# Mutating a minibinder against an HD domain protein

The target is an HD domain-containing protein from Corynebacterium casei.

Target sequence: MSDRHKDFIGIDDRRLLHVREVGRVCAELADSLFGWPESKSREMFILGFIHDVGYEYSSDQQQHEEIGGTILKPMGFKYAQEVYCHGNPEVTEMTHELLILNIADMSVNGSGQRVSFDQRLQDIENRYGVESSQYQNAVALTSKIESELERLGKTIPDLQLR

Starting minibinder: SREELVERLRRILARLAERVRRMSPERRRVARALLRRLFRFLAELAEEDDDEEFGEIVEEAEAFLDHVARMLDRAAR

Predicted structure:
Amino acid sequence: MSDRHKDFIGIDDRRLLHVREVGRVCAELADSLFGWPESKSREMFILGFIHDVGYEYSSDQQQHEEIGGTILKPMGFKYAQEVYCHGNPEVTEMTHELLILNIADMSVNGSGQRVSFDQRLQDIENRYGVESSQYQNAVALTSKIESELERLGKTIPDLQLR
Amino acid sequence: SREELVERLRRILARLAERVRRMSPERRRVARALLRRLFRFLAELAEEDDDEEFGEIVEEAEAFLDHVARMLDRAAR
């Protein structure tokens, strides 16, 4: 068993719980929001499951999103751009796949539990503070998500039923 | 049976890990990050008591494993 506390950390147990549940929400949203076939729902699970891979290569001061997308692109991952852009409220184009990923990431806390956007924002505020870039970006991202859903005529289903 | 499913996944993971050891250092690092997720799936399956959740995790692991294997095949060309 490797000593994760001494080396660059890949994925720890809490992050595994988070990304697996994000993947599950992504797959559910692919069906409920867009009616995509099962094969594409599986692709969305994989997107959610690996979206945080950049943490294995990032320092505390770097954006893991951009690093993750950058390392996945040469491996041929179809949604490397969505990994690159996730969590960014200023993204130029929010593809349907990126919208799904952003919704899912805001719907799952660090322990892998499904939560409301309000609960997620409160957790981020408690952890980083109201003046932090993490909190301000999360608030802006929530507003962007809501705007995109309104433009598409969609609403998020009740994710906590399952 | 649960033991047969876990052993099948473990054998496939072992073969993928062997392929990864022979990759270039740069590609090997990325591939190892993906394989760590599969190891975590196996650990979770060992602890899951509910048959329905166990089955769901197996399906997720198989889908991810298939995706990783295809990605590694493309990278080897």

Every structure and effect described here is computed rather than measured.

## Round 1: M71W

The starting design is our first reference, and its Met71 rests against the target's Met75 and Phe77. Is M71W harmful or helpful?

Very harmful, the prediction says. Trp71 keeps both partners and adds target Ile46 and Ile50, but binder His67 loses target Phe77. The bulky ring may crowd its neighbour.

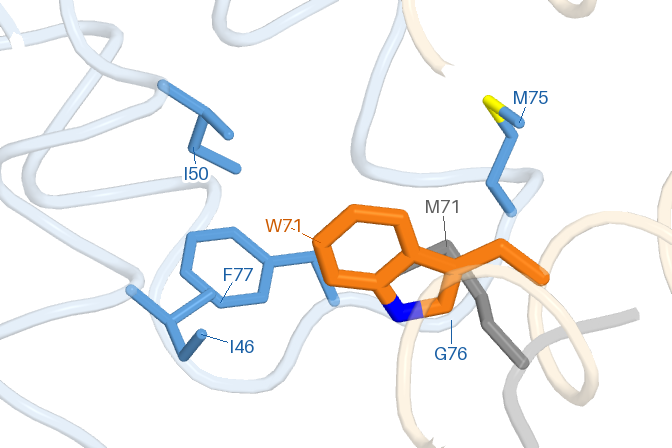
M71W, with the old side chain in gray, the new in orange, and target Ile46, Ile50, Met75 and Phe77 in blue. In every panel, a dashed line is a polar contact in that particular model; the text counts only contacts that most of the models share.

## Round 2: E44N

Binder Glu44 forms a salt bridge with target Arg20. Could E44N give a tighter hold?

No, the predicted hold stays similar. Asn44 only grazes target Leu16 and Arg20. The bridge may be dispensable, or offset by new packing elsewhere against target Phe8 and Ile50. The reference stands.

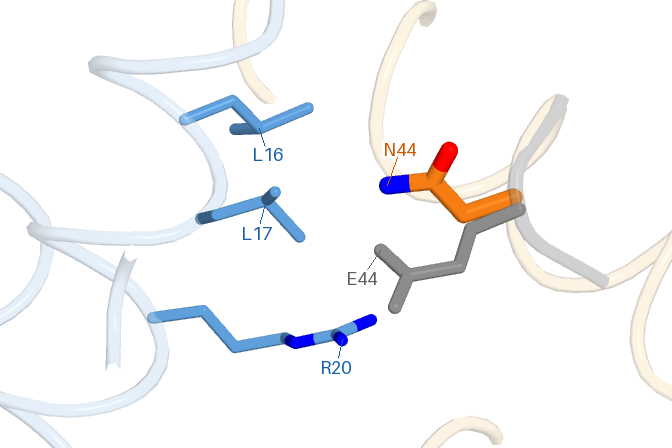
E44N beside target Leu16, Leu17 and Arg20.

## Round 3: A33R

Binder Ala33 sits against target Glu56. Is A33R better, worse or a tie?

Far worse, as modelled. Arg33 lies against target Phe8 and Tyr57 without pairing with the glutamate, which suggests this spot suits a small side chain.

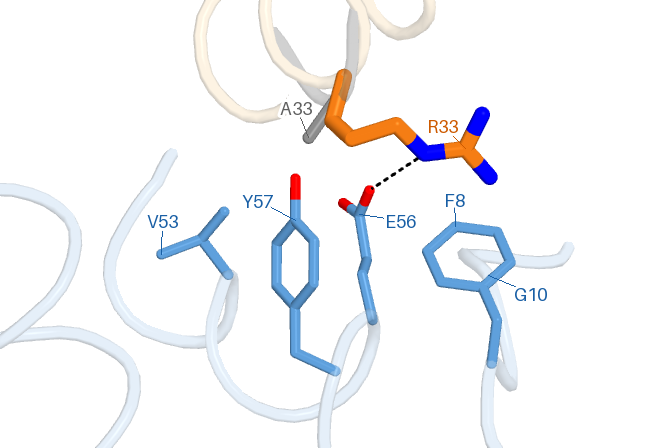
A33R near target Phe8, Glu56 and Tyr57.

## Round 4: R37N

Binder Arg37 hydrogen-bonds to the backbone of target Phe49, touches that residue, Ile50 and Val53, and pairs with target Glu56. What does R37N do to complex formation?

It is predicted to be strongly disfavoured, and the binder can no longer be placed reliably. Short, neutral asparagine probably cannot replace arginine's reach and charge.

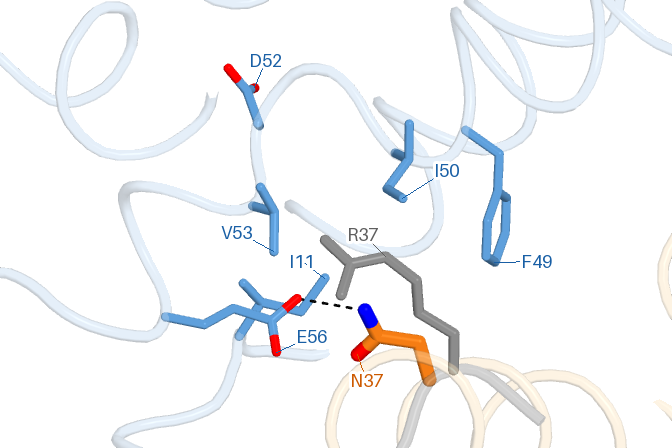
R37N with target Phe49, Ile50, Val53 and Glu56.

## Round 5: R40Y

Binder Arg40 makes a salt bridge with target Asp13 and leans on Leu16. Does R40Y hurt or help?

Neither, by prediction. Tyr40 retains target Leu16, contacts Ile11 and hydrogen-bonds to its backbone, perhaps compensating for the missing bridge. The mutation is not kept.

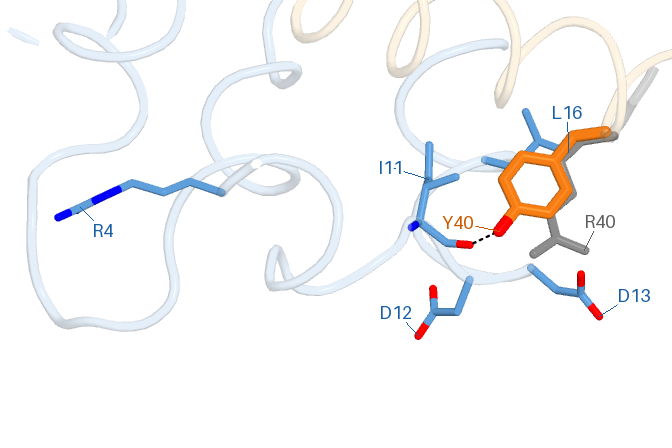
R40Y beside target Ile11, Asp13 and Leu16.

## Round 6: I57M

Ile57, on the binder's third helix, just brushes target Arg20 and Arg24. Could I57M tighten the hold?

Yes, the predicted hold is much tighter, and this variant becomes the reference. Met57 itself still only skims those arginines, so its own contacts don't explain the gain. Elsewhere, binder Leu34, Arg37 and Arg40 pick up target Ile50, Asp52 and Asp12 respectively, while binder Glu44 loses its bridge to Arg20.

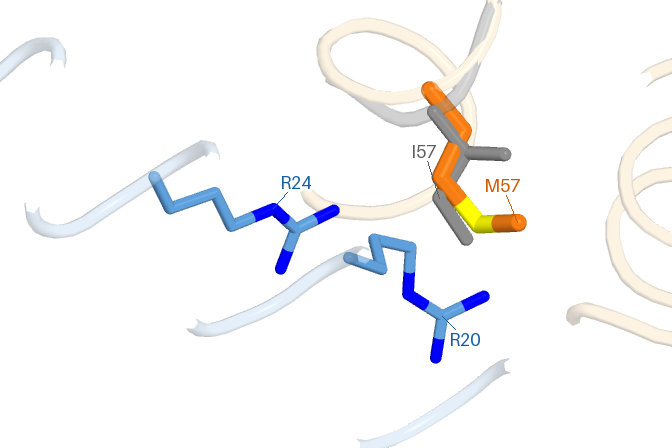
I57M near target Arg20 and Arg24.

## Round 7: E53W

Binder Glu53 pairs its negative charge with target Arg24. Does E53W come out ahead, behind or level?

Far behind the reference in the prediction. Trp53 lies against Arg24 but cannot form a salt bridge, and binder Glu56 loses its bridge to that arginine too. Packing seems a poor substitute for charge here.

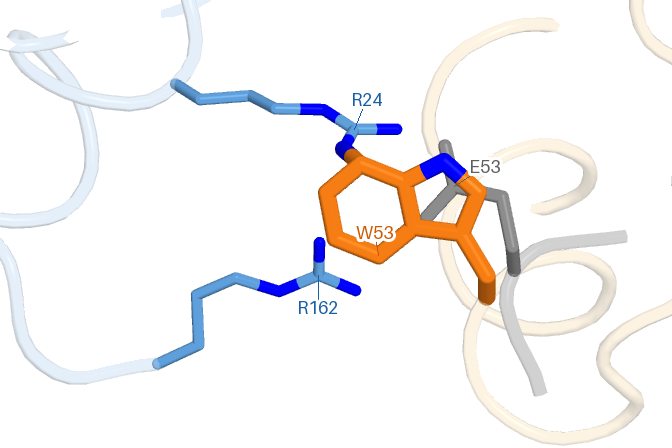
E53W with target Arg24 and Arg162.

## Round 8: E60T

Binder Glu60 also bridges to target Arg24, and touches target Phe45. How does E60T affect complex formation?

It is predicted to be disfavoured. Thr60 holds on to Phe45 but loses Arg24, probably because it is shorter and uncharged.

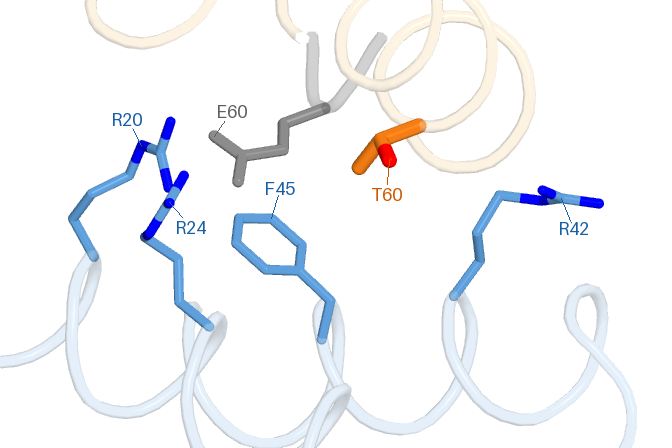
E60T near target Arg24 and Phe45.

## Round 9: E53R

This mutation reverses the charge of binder Glu53, a partner of target Arg24. Is E53R helpful or harmful?

Very harmful, as computed. Arg53 still touches Arg24, but now two positive charges sit together. Taken with the tryptophan result, this suggests the position needs its acid.

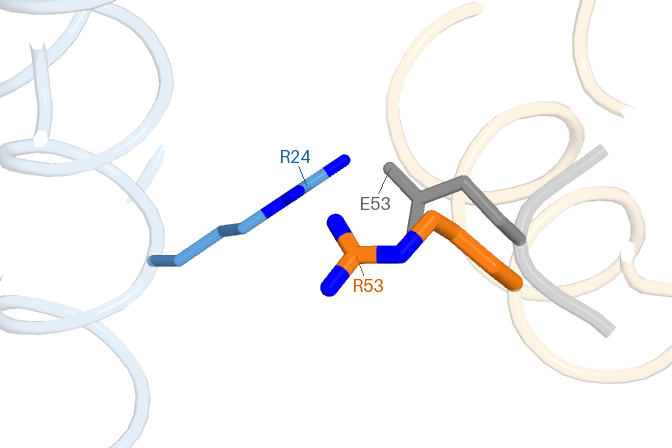
E53R beside target Arg24.

## Round 10: L34F

Binder Leu34 nestles against target Ile50. Could E53's helical neighbourhood aside, L34F give a firmer grip?

No, the modelled grip is looser. Phe34 keeps Ile50 and reaches target Leu72, but binder Phe64 loses Ile50, and binder Arg37 loses packing with target Asp52 and Val53. The larger ring may disturb the fit around it.

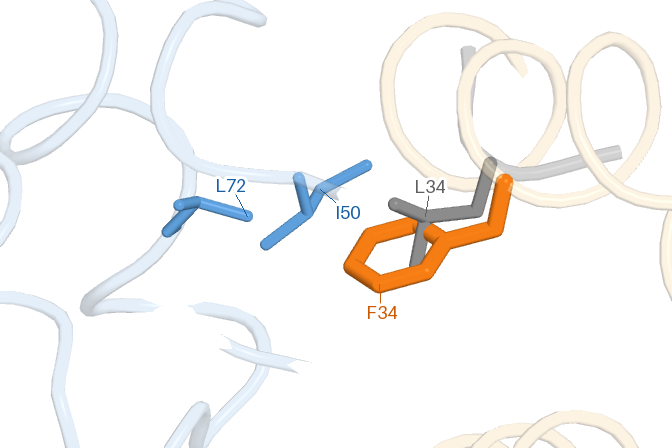
L34F with target Ile50 and Leu72.

## Round 11: E60L

Leucine replaces binder Glu60, which contacts target Arg24 and Phe45. Is E60L a gain, a loss or a tie?

A predicted loss. Like threonine, Leu60 keeps only Phe45. A greasy side chain can sit against that ring, but apparently cannot make up for the salt bridge.

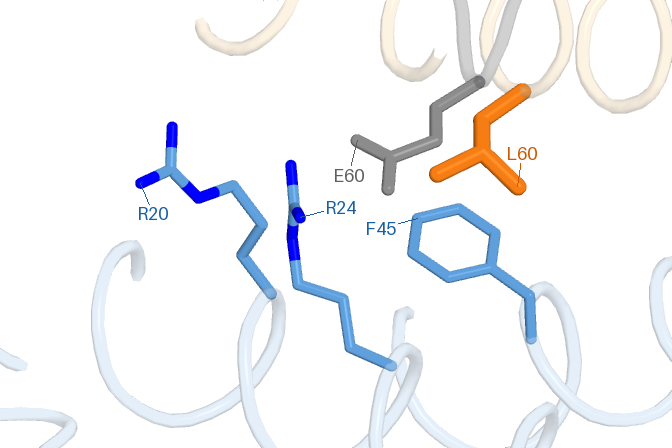
E60L near target Arg20, Arg24 and Phe45.

## Round 12: E60R

Now binder Glu60, paired with target Arg24, turns positive. What should E60R do to complex formation?

It is predicted to be strongly disfavoured. Arg60 again retains just target Phe45. The penalty exceeds that of either neutral replacement, plausibly because repulsion from Arg24 adds to the lost attraction.

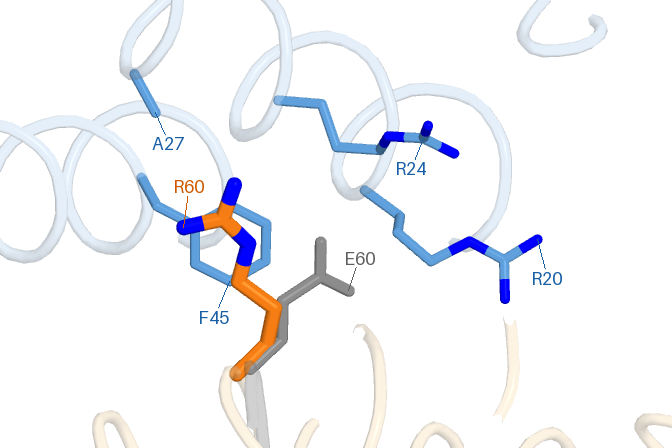
E60R with target Arg20, Arg24 and Phe45.

## Round 13: R27Q

Binder Arg27 lies along target Met75. Does R27Q help or harm?

Neither, the prediction suggests. Gln27 touches Met75 as well, so this contact probably needs no charge. The reference keeps its arginine.

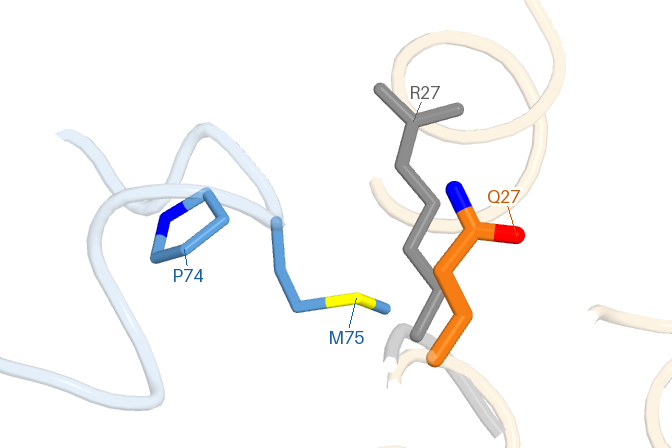
R27Q beside target Pro74 and Met75.

## Round 14: E44I

In the current reference, binder Glu44 touches target Leu16 and sits near the similarly charged target Asp13. Could E44I strengthen the hold?

Yes, a tighter hold is predicted, and E44I joins I57M in the reference. Ile44 keeps Leu16 without the charge conflict, and binder Glu53 gains a bridge to target Arg20. Asparagine also removed the charge yet only tied, so a nonpolar partner for Leu16 may matter, though that earlier test used the starting design.

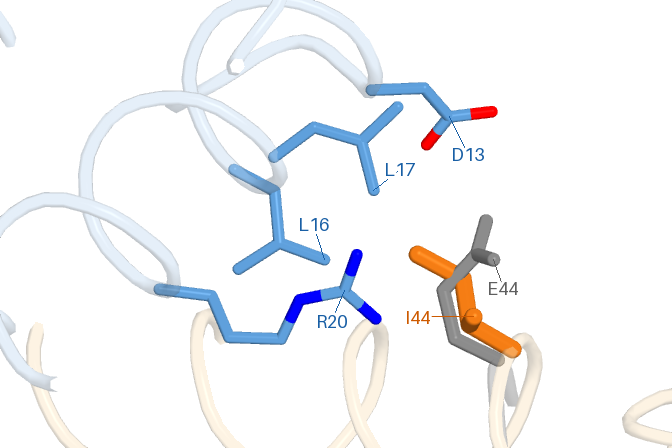
E44I near target Asp13, Leu16 and Arg20.

## Round 15: A75N

Ala75, near the binder's end, touches target Met75. Does A75N win, lose or tie?

It ties, as modelled, and is not carried forward. Asn75 adds a hydrogen bond to the Met75 backbone, but binder Val30 loses its backbone bond to target Tyr57. The changes may cancel.

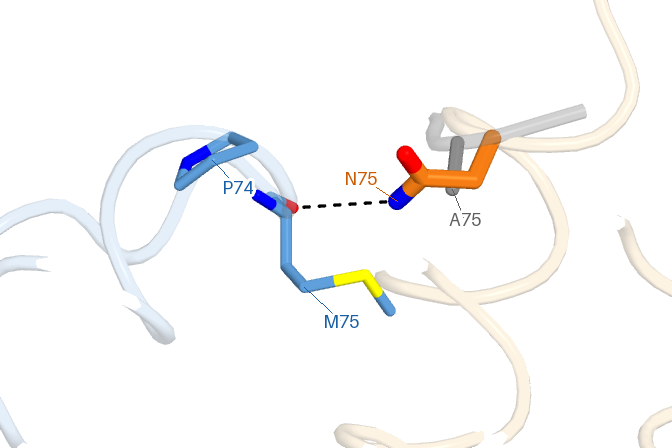
A75N beside target Pro74 and Met75.

## Round 16: L38Q

Binder Leu38, on the second helix, has no consistent contact with the target. What does L38Q mean for complex formation?

It is predicted to be strongly disfavoured, with no dependable bound arrangement. Interface contacts don't explain this. Leucine may help hold the binder's helices together, a job polar glutamine would do poorly.

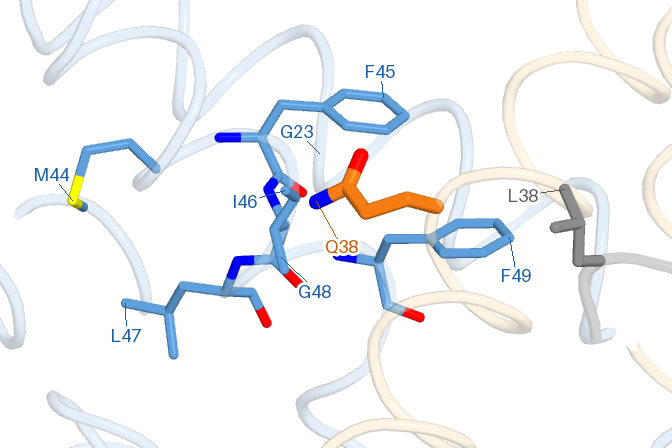
L38Q laid onto the reference's pose, with target Phe45, Ile46 and Phe49.

## Round 17: H67F

Binder His67 meets target Ile46 and Phe77. Is H67F harmful or helpful?

Neither, according to the prediction, so histidine stays. Phe67 keeps both partners and adds target Ile50, while binder Met71 loses Phe77, possibly an even trade.

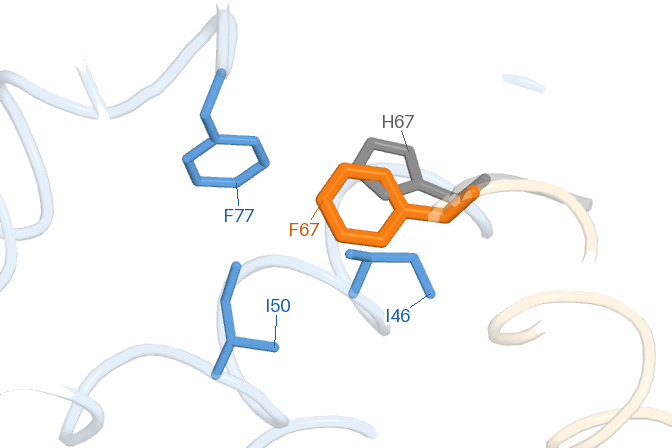
H67F with target Ile46, Ile50 and Phe77.

## What this target wants

The best design carries I57M and E44I, and is predicted to bind far better than the start.

Final sequence: SREELVERLRRILARLAERVRRMSPERRRVARALLRRLFRFLAILAEEDDDEEFGEMVEEAEAFLDHVARMLDRAAR

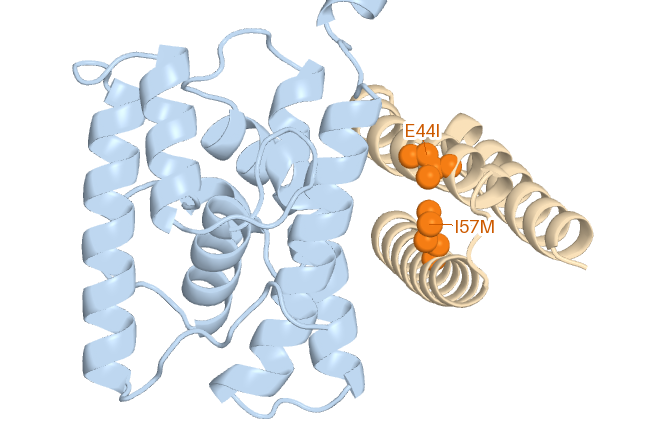
The final complex, with the target pale blue, the binder pale orange, and the I57M and E44I side chains as orange spheres.

On the binder's second helix, the predictions favor arginine at 37, which in the final design reaches the backbone of target Phe49 and bridges to target Asp52 and Glu56. They also favor nonpolar isoleucine at 44, against target Leu16 and near acidic Asp13.

On the third helix, they favor glutamates at 53 and 60 facing target Arg24, and methionine at 57, although the reason for that is unclear. Binder Phe64, His67 and Met71 cover the target's hydrophobic patch of Ile46, Phe49, Ile50, Met75 and Phe77, though Phe64 itself is untested. Binder positions 27, 40, 67 and 75 each tolerate the one replacement tried.

The predictions argue against removing or reversing the charge at binder positions 53 and 60, shortening Arg37, adding bulk at 33, 34 or 71, and making Leu38 polar. A side chain that touches more of this target can still make a poorer design, so check what its neighbours lose.